# Designing a minibinder against a Natranaeroarchaeum DUF7344 protein

The starting design is an 87-residue minibinder that rests its second and third helices, and the loop after them, against a mostly helical patch of its target, a DUF7344 domain-containing protein from Natranaeroarchaeum. Every structure and outcome here is computed, and none has been measured.

Target sequence: MTTNTPSDSATAPPEELFGAVASEPRQVALRAIAATEDRPIELEHLAERVAGELHVGGATMTEAERVRIALHHNHLPKLEESGLIRYDEDGKTVDVAGNGLDRRVLELIEPTGMAD

Starting design: SERMVEKELIKIMKDFAEGKINSYQAANKIVSATLEAKKNLKSEKLKKIIYESEKIVFRGEDPPPDEKAEQEARERAKKFLKKVENQ

The predicted pose of the binder on its target:
Amino acid sequence: MTTNTPSDSATAPPEELFGAVASEPRQVALRAIAATEDRPIELEHLAERVAGELHVGGATMTEAERVRIALHHNHLPKLEESGLIRYDEDGKTVDVAGNGLDRRVLELIEPTGMAD
Amino acid sequence: SERMVEKELIKIMKDFAEGKINSYQAANKIVSATLEAKKNLKSEKLKKIIYESEKIVFRGEDPPPDEKAEQEARERAKKFLKKVENQ
């Protein structure tokens, strides 16, 4: 085991959860989803928020579109496979999967990394 | 205008498949070529072409993937081009 994997995951296997949240864009996406009350969330809106977090001073339209494409094809499917979100690929909307964003997950995705 | 976007996408994918540009460069070109068209995209054929081109080129959150992943993506691009040209 070459990575630092939390051992106390109750909802998802620790290996799968760690892989899902190991990427900065995925962590930012999960935080944005957790902070949004109006659900389901449109992909375009989520992409604008994620791109804004990733780019100091704001994201250009091109940068937001790159984020949208990456979320659609890669990040959201991976987060869904891990049981954290539900992604309506055809409708391009995102929702939380059951208890997918529990306290354990929220602590893992805090901006300063893992809570210690 | 949509026909022009389709031609440009096919050229980008051909350049990628032939090794003239890498996946990061191809991704940037796809975004530039399609951004305006996506605002009022009508053609279902073009929607599918954009989707498949994006799927082949956008594979992650980080800098260009390793050489193995890049070569696999180029092979997918070659298959994509054969399918599009035969239609």

On helix 2 of the binder, Y24, N28, V31, L35 and K38 line up along the target's T62, E65 and R66. On helix 3, Y51 and E54 meet the target's H73, with E54 also touching I69. In the loop, the binder's F58 lies against the target's R66 and I69, and its E61 reaches the target's S23, P25 and H75.

Each mutant is made from, and compared with, the best design so far, called the template. Changes always refer to binder residues.

1. K38E reverses a charge on helix 2, where the lysine forms a salt bridge with the target's E65 and sits near the target's R68. The change is predicted to be severely damaging. No reliable binding arrangement emerges, probably because an attraction to E65 has become a repulsion, which the nearby arginine cannot offset.

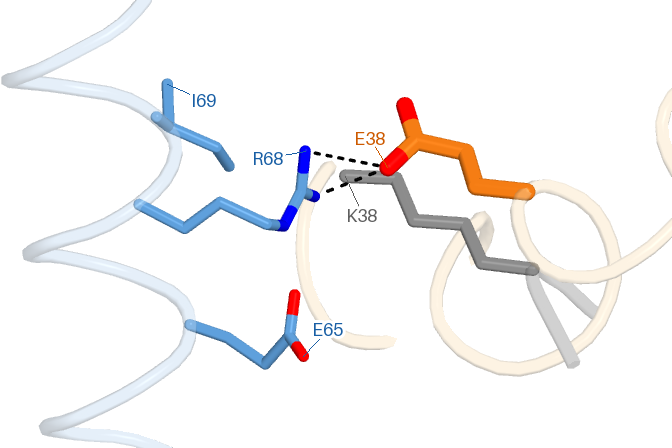
K38E beside the target's E65, R68 and I69, with the old side chain in gray, the new one in orange and target residues in blue. These views use one predicted model apiece and draw its polar contacts as dashes; the text follows the consensus of the predictions, so the two can differ.

2. A27Q lengthens a helix 2 residue that only grazes the target's R66. This is predicted to be advantageous, and the mutant becomes the template. The glutamine hydrogen-bonds to R66, suggesting that alanine was leaving a polar partner unused. Elsewhere, the binder's L35, G60 backbone and E61 gain contacts with the target's M61, N74 and K78, respectively.

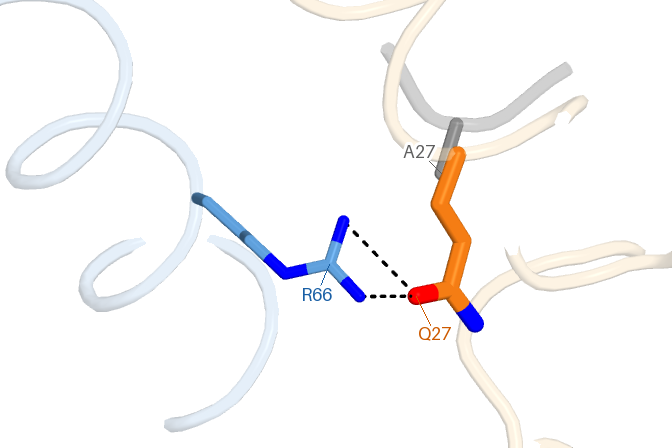
A27Q and the target's R66.

3. E54K replaces a helix 3 glutamate that touches the target's I69 and lies close to the like-charged target E65. The prediction is that it is heavily damaging, and the model cannot place the binder with confidence. Removing a repulsion looks sensible on paper, but this target helix also carries R66 and R68, which may make another positive charge unwelcome.

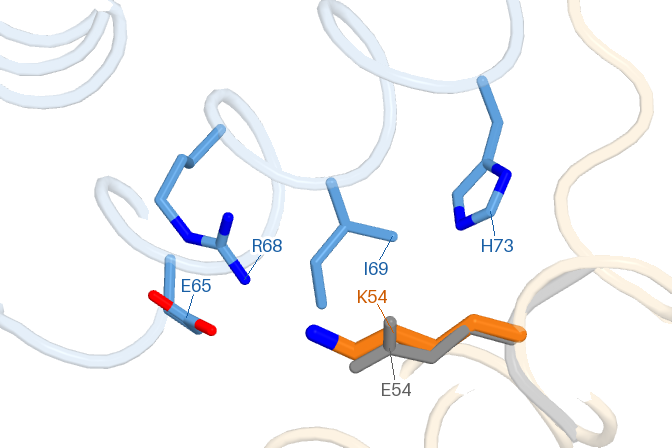
E54K, superposed on the template's pose, with the target's E65, R68, I69 and H73.

4. F58I trades the loop's aromatic ring, which rests on the target's R66, I69 and A70, for a smaller branched side chain. It is predicted to be damaging. Isoleucine reaches only I69, and the binder's E61 loses its salt bridges to the target's R26 and K78, although the backbone of binder R59 gains a hydrogen bond to the target's N74. The broad ring likely spans a surface that isoleucine cannot cover.

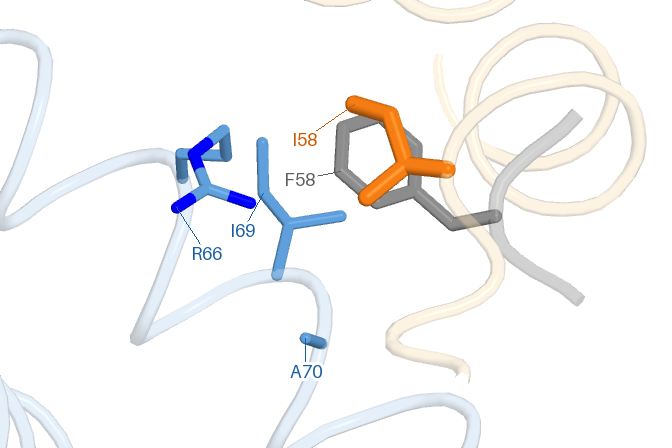
F58I with the target's R66, I69 and A70.

5. V31Y enlarges a helix 2 valine that nestles among the target's T62, E65 and R66. The predicted effect is very damaging, with no convincing complex. Valine appears to sit where the two helices come close, so a tyrosine would probably push them apart.

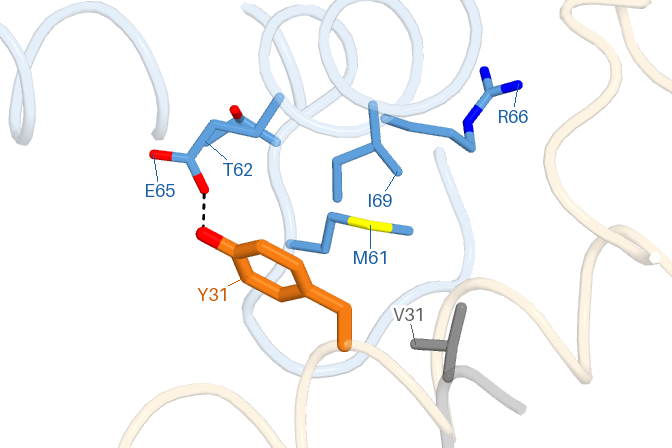
V31Y among the target's M61, T62, E65, R66 and I69.

6. E54D and K55W alter neighbors on helix 3, shortening the glutamate that touches the target's I69 and replacing a lysine that leans on the target's H73. Together they are predicted to be severely damaging. The binder finds no dependable position. Lost reach at 54 or added bulk at 55 could be responsible, and this mutant cannot separate them.

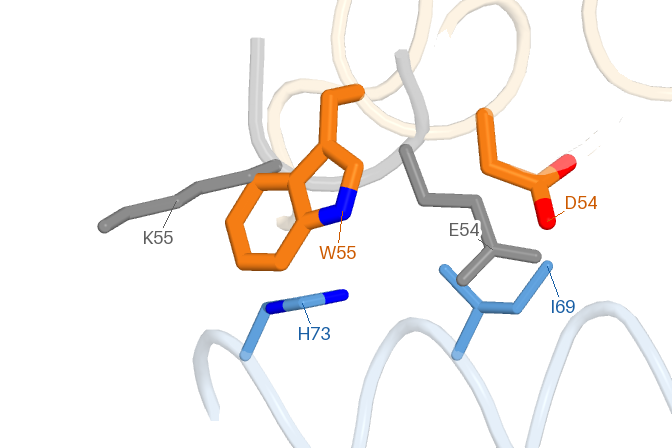
E54D and K55W near the target's I69 and H73.

7. E54Y puts an aromatic ring in place of the glutamate beside the target's I69 and E65. The change is predicted to be tolerated, leaving the template as it is. Tyrosine lies against both I69 and H73 of the target, and the binder's D62 gains salt bridges to the target's R26 and K78. Meanwhile the binder's Q27, K55 and G60 lose contacts, so gains and losses may simply cancel.

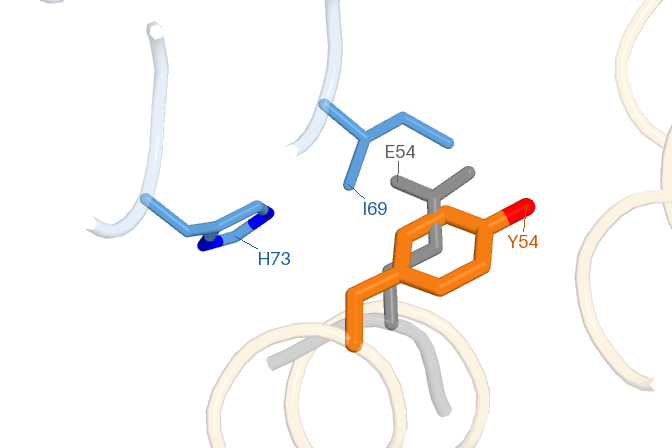
E54Y with the target's I69 and H73.

8. E54D, this time alone, keeps the charge next to the target's I69 but shortens the side chain by one carbon. It is predicted to be strongly damaging. Aspartate still touches I69, so the contacts do not explain the drop, though reach may matter. This change could account for the result of mutant 6 by itself, which leaves the effect of K55W unknown.

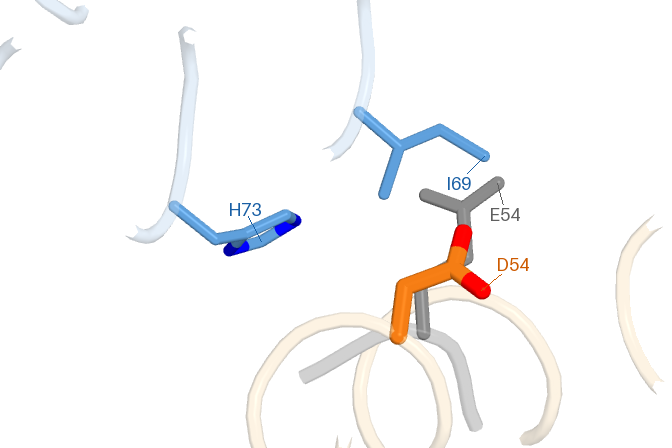
E54D with the target's I69 and H73.

9. Y24D swaps a helix 2 tyrosine that lies against the target's R66 for a small acid. The models predict it to be advantageous, and it joins A27Q in the template. Aspartate forms a salt bridge with R66, and pairing the arginine's charge seems to be worth more than covering it with a ring. The binder's D62 also meets the target's S23, while its L35, K55 and E61 each give up some contact.

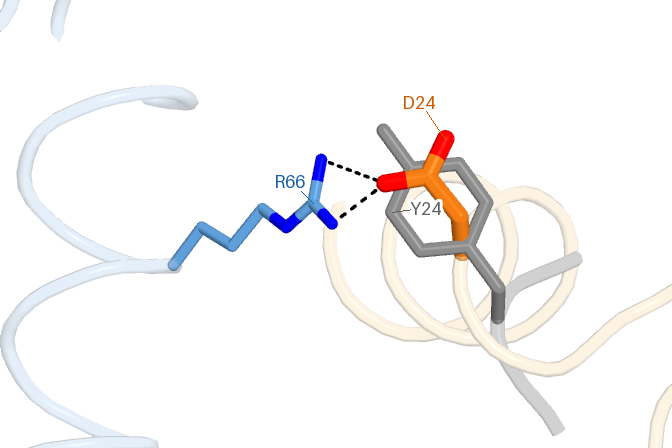
Y24D and the target's R66.

10. E54R replaces a glutamate that, in the current template, touches the target's I69 and H73 and hydrogen-bonds to the histidine. A large, damaging effect is predicted, and no trustworthy docked structure results. Arginine and lysine now agree, which suggests that this position dislikes positive charge even though it can accept the bulk of tyrosine.

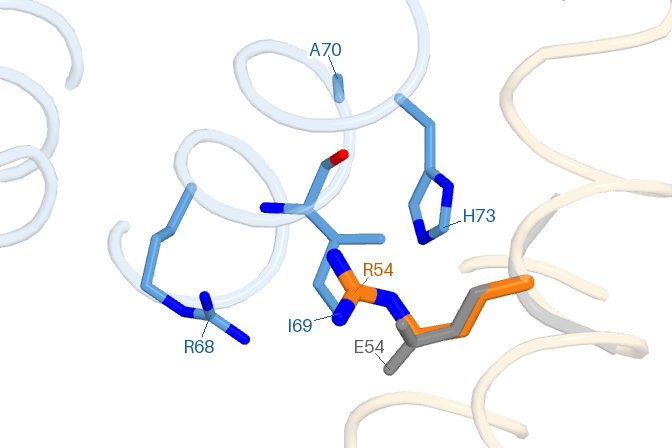
E54R, superposed on the template's pose, with the target's R68, I69, A70 and H73.

11. K55S and F58L shrink a helix 3 lysine that just brushes the target's H73 and the loop phenylalanine spanning the target's R66, I69 and A70. The pair is predicted to be highly damaging. Serine remains at the margin, while leucine keeps I69 and A70 and picks up H73 but leaves R66. The binder's V31 loses R66 too, and its Y51 gains the target's H72. The lost cover over R66 echoes F58I, though K55S may share the blame.

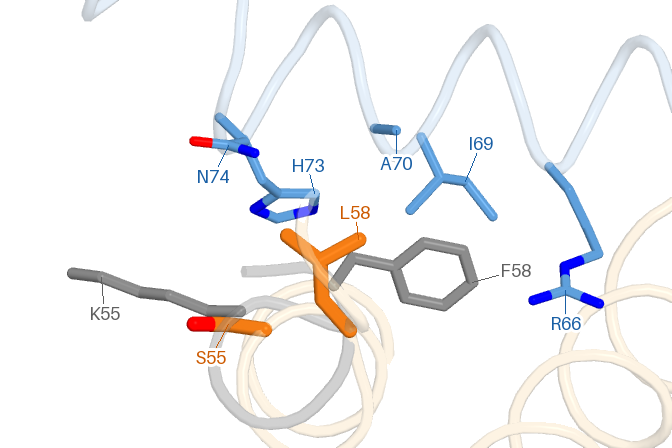
K55S and F58L with the target's R66, I69, A70, H73 and N74.

12. Q27E adds a charge to the helix 2 glutamine that rests on the target's R66 and hydrogen-bonds to it. This is predicted to be tolerated, and the template keeps Q27. Glutamate holds the same partner through a salt bridge, with some reshuffling of contacts elsewhere. With the binder's D24 already paired to R66, a second acid may have little to add.

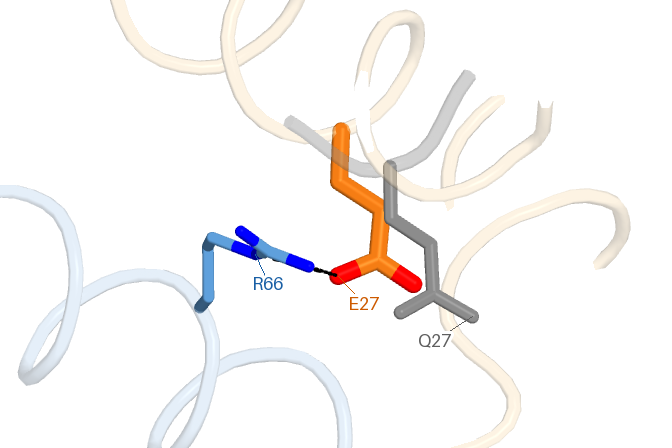
Q27E and the target's R66.

13. R59Q and D62G both fall in the binder's loop. R59 hydrogen-bonds through its backbone to the target's N74, and D62 hydrogen-bonds to the target's S23 and forms a salt bridge with the target's R26. The combination is predicted to be advantageous, so both enter the template. Q59 keeps the N74 bond and adds one to the backbone of the target's H73. G62 makes no lasting contact, but the binder's E61 now pairs with the target's R26 and K78, and its K55 returns to H73. The loop may settle better, although neither change can be credited alone.

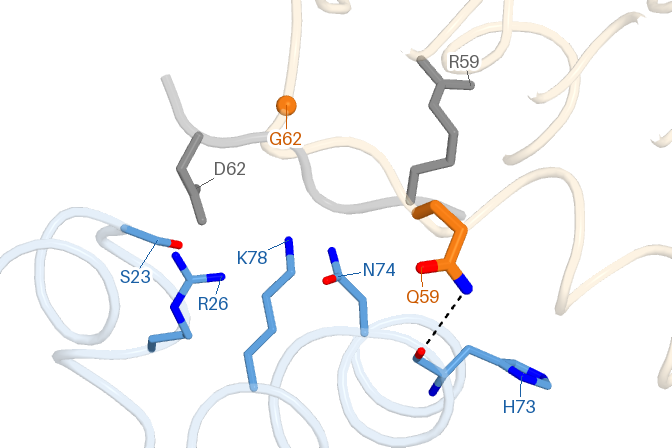
R59Q and D62G with the target's S23, R26, H73, N74 and K78.

14. L35Y and F58Y introduce tyrosines at the helix 2 leucine touching the target's M61 and E65 and at the loop phenylalanine over the target's R66, I69 and A70. This mutant is predicted to be severely damaging, and its placement on the target is uncertain. Crowding at 35 or a poorly accommodated hydroxyl at 58 are both plausible causes.

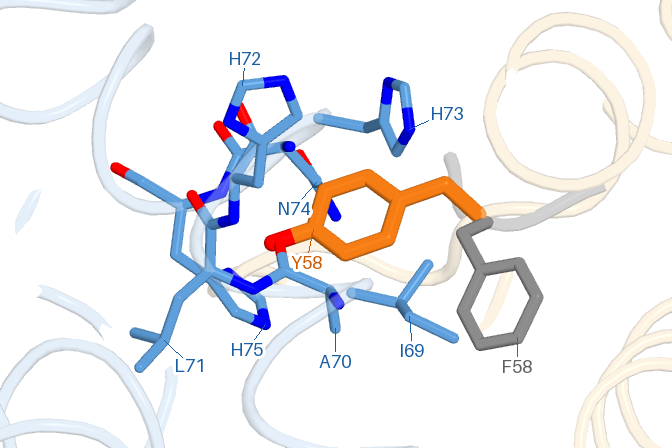
F58Y, superposed on the template's pose, with target residues I69 through H75.

15. Q27E is made again, now alongside the altered loop, with the glutamine still hydrogen-bonded to the target's R66. Once more it is predicted to be tolerated, and the template stays. Glutamate lies against R66 and forms a salt bridge, so an amide and an acid of this length seem about equally suitable.

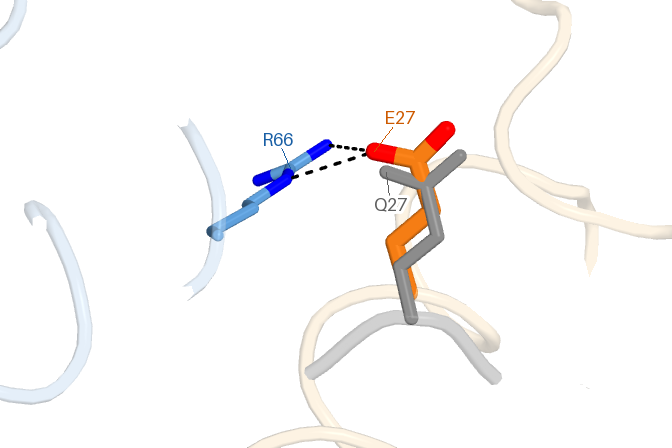
Q27E beside the target's R66.

16. Y51L removes a helix 3 ring that leans on the target's H73 and hydrogen-bonds to the target's E89. The prediction is that the swap is tolerated, and it is not carried forward. Leucine loses the hydrogen bond and hardly reaches H73, which implies that these contacts contribute little.

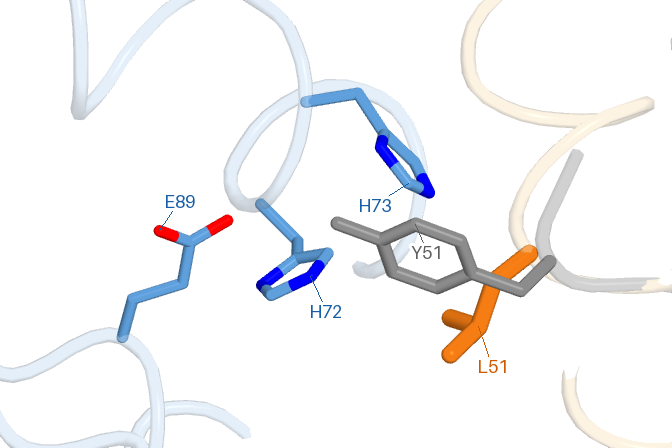
Y51L with the target's H72, H73 and E89.

17. E54Q and K55R are conservative swaps on helix 3, where the glutamate touches the target's I69 and hydrogen-bonds to the target's H73, and the lysine rests on that same histidine. They are predicted to be very damaging. Both new side chains keep their packing, but the hydrogen bond from 54 disappears. That is at best a partial explanation, since tyrosine was tolerated without it in an earlier template and K55R is not tested alone.

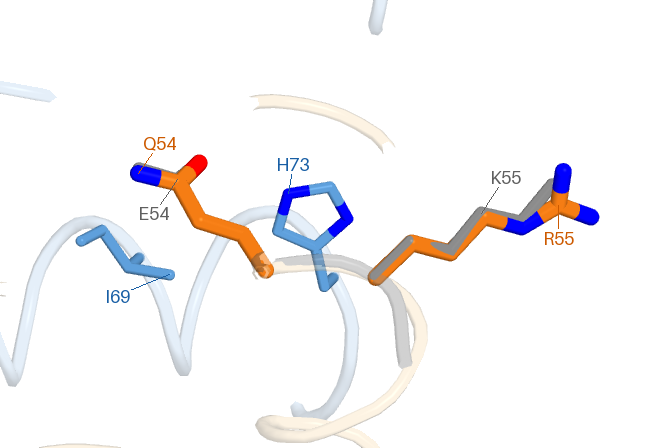
E54Q and K55R with the target's I69 and H73.

18. N28D and V31L modify helix 2, where the asparagine hydrogen-bonds to the target's R66 and the valine fits among the target's T62, E65 and R66. Jointly they are predicted to be heavily damaging. Aspartate makes a salt bridge to R66, but leucine retains only E65. A poor fit at 31 would agree with V31Y, though crowding another acid beside the binder's D24 could also contribute.

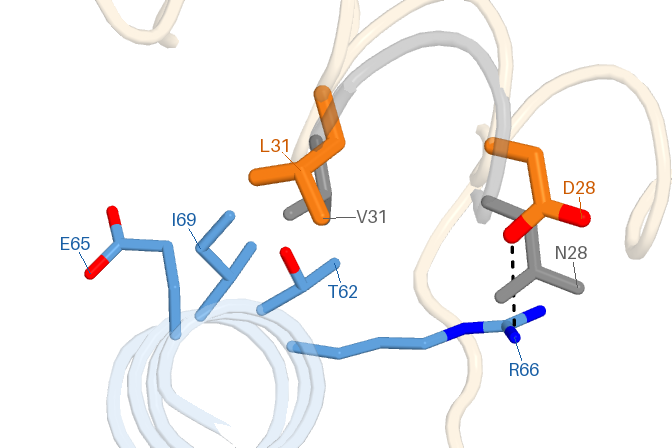
N28D and V31L with the target's T62, E65, R66 and I69.

The best design overall is mutant 13, which carries Y24D, A27Q, R59Q and D62G. It is predicted to bind far better than the starting design, and its interface is modelled with confidence.

Final design: SERMVEKELIKIMKDFAEGKINSDQAQNKIVSATLEAKKNLKSEKLKKIIYESEKIVFQGEGPPPDEKAEQEARERAKKFLKKVENQ

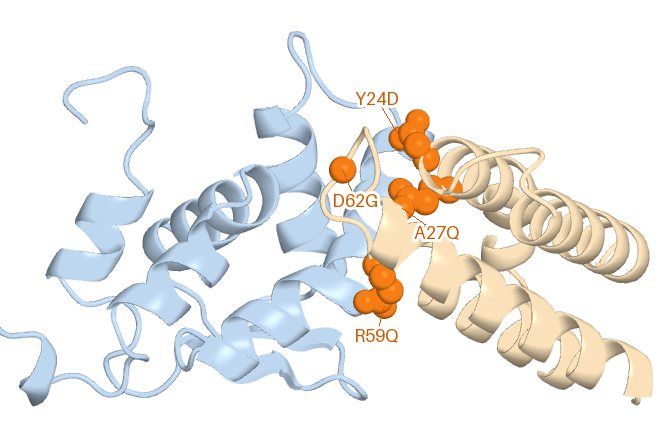
The final complex, with the target in pale blue, the binder in pale orange and side chains that differ from the start as orange spheres.

So what does this target want? The predictions favor surrounding its R66 with polar partners from helix 2: aspartate at binder position 24 and glutamine or glutamate at 27, alongside the existing N28. Further along, they favor a compact valine at 31 and a lysine at 38 to pair with the target's E65. Larger side chains at 31 and an acid at 38 look best avoided. L35 touches the target's M61 and E65, but it is only changed as part of a pair.

Around the target's I69 and H73, the predictions favor glutamate at binder position 54, with tyrosine a tolerated alternative, and argue against lysine, arginine or the shorter aspartate. Phenylalanine at 58, stretching across the target's R66, I69 and A70, is preferred in every comparison, while position 51 can also take leucine. In the binder's loop, the models favor Q59 and G62 together, in an arrangement that hydrogen-bonds to the target's H73 and N74 and lets the binder's E61 pair with the target's R26 and K78.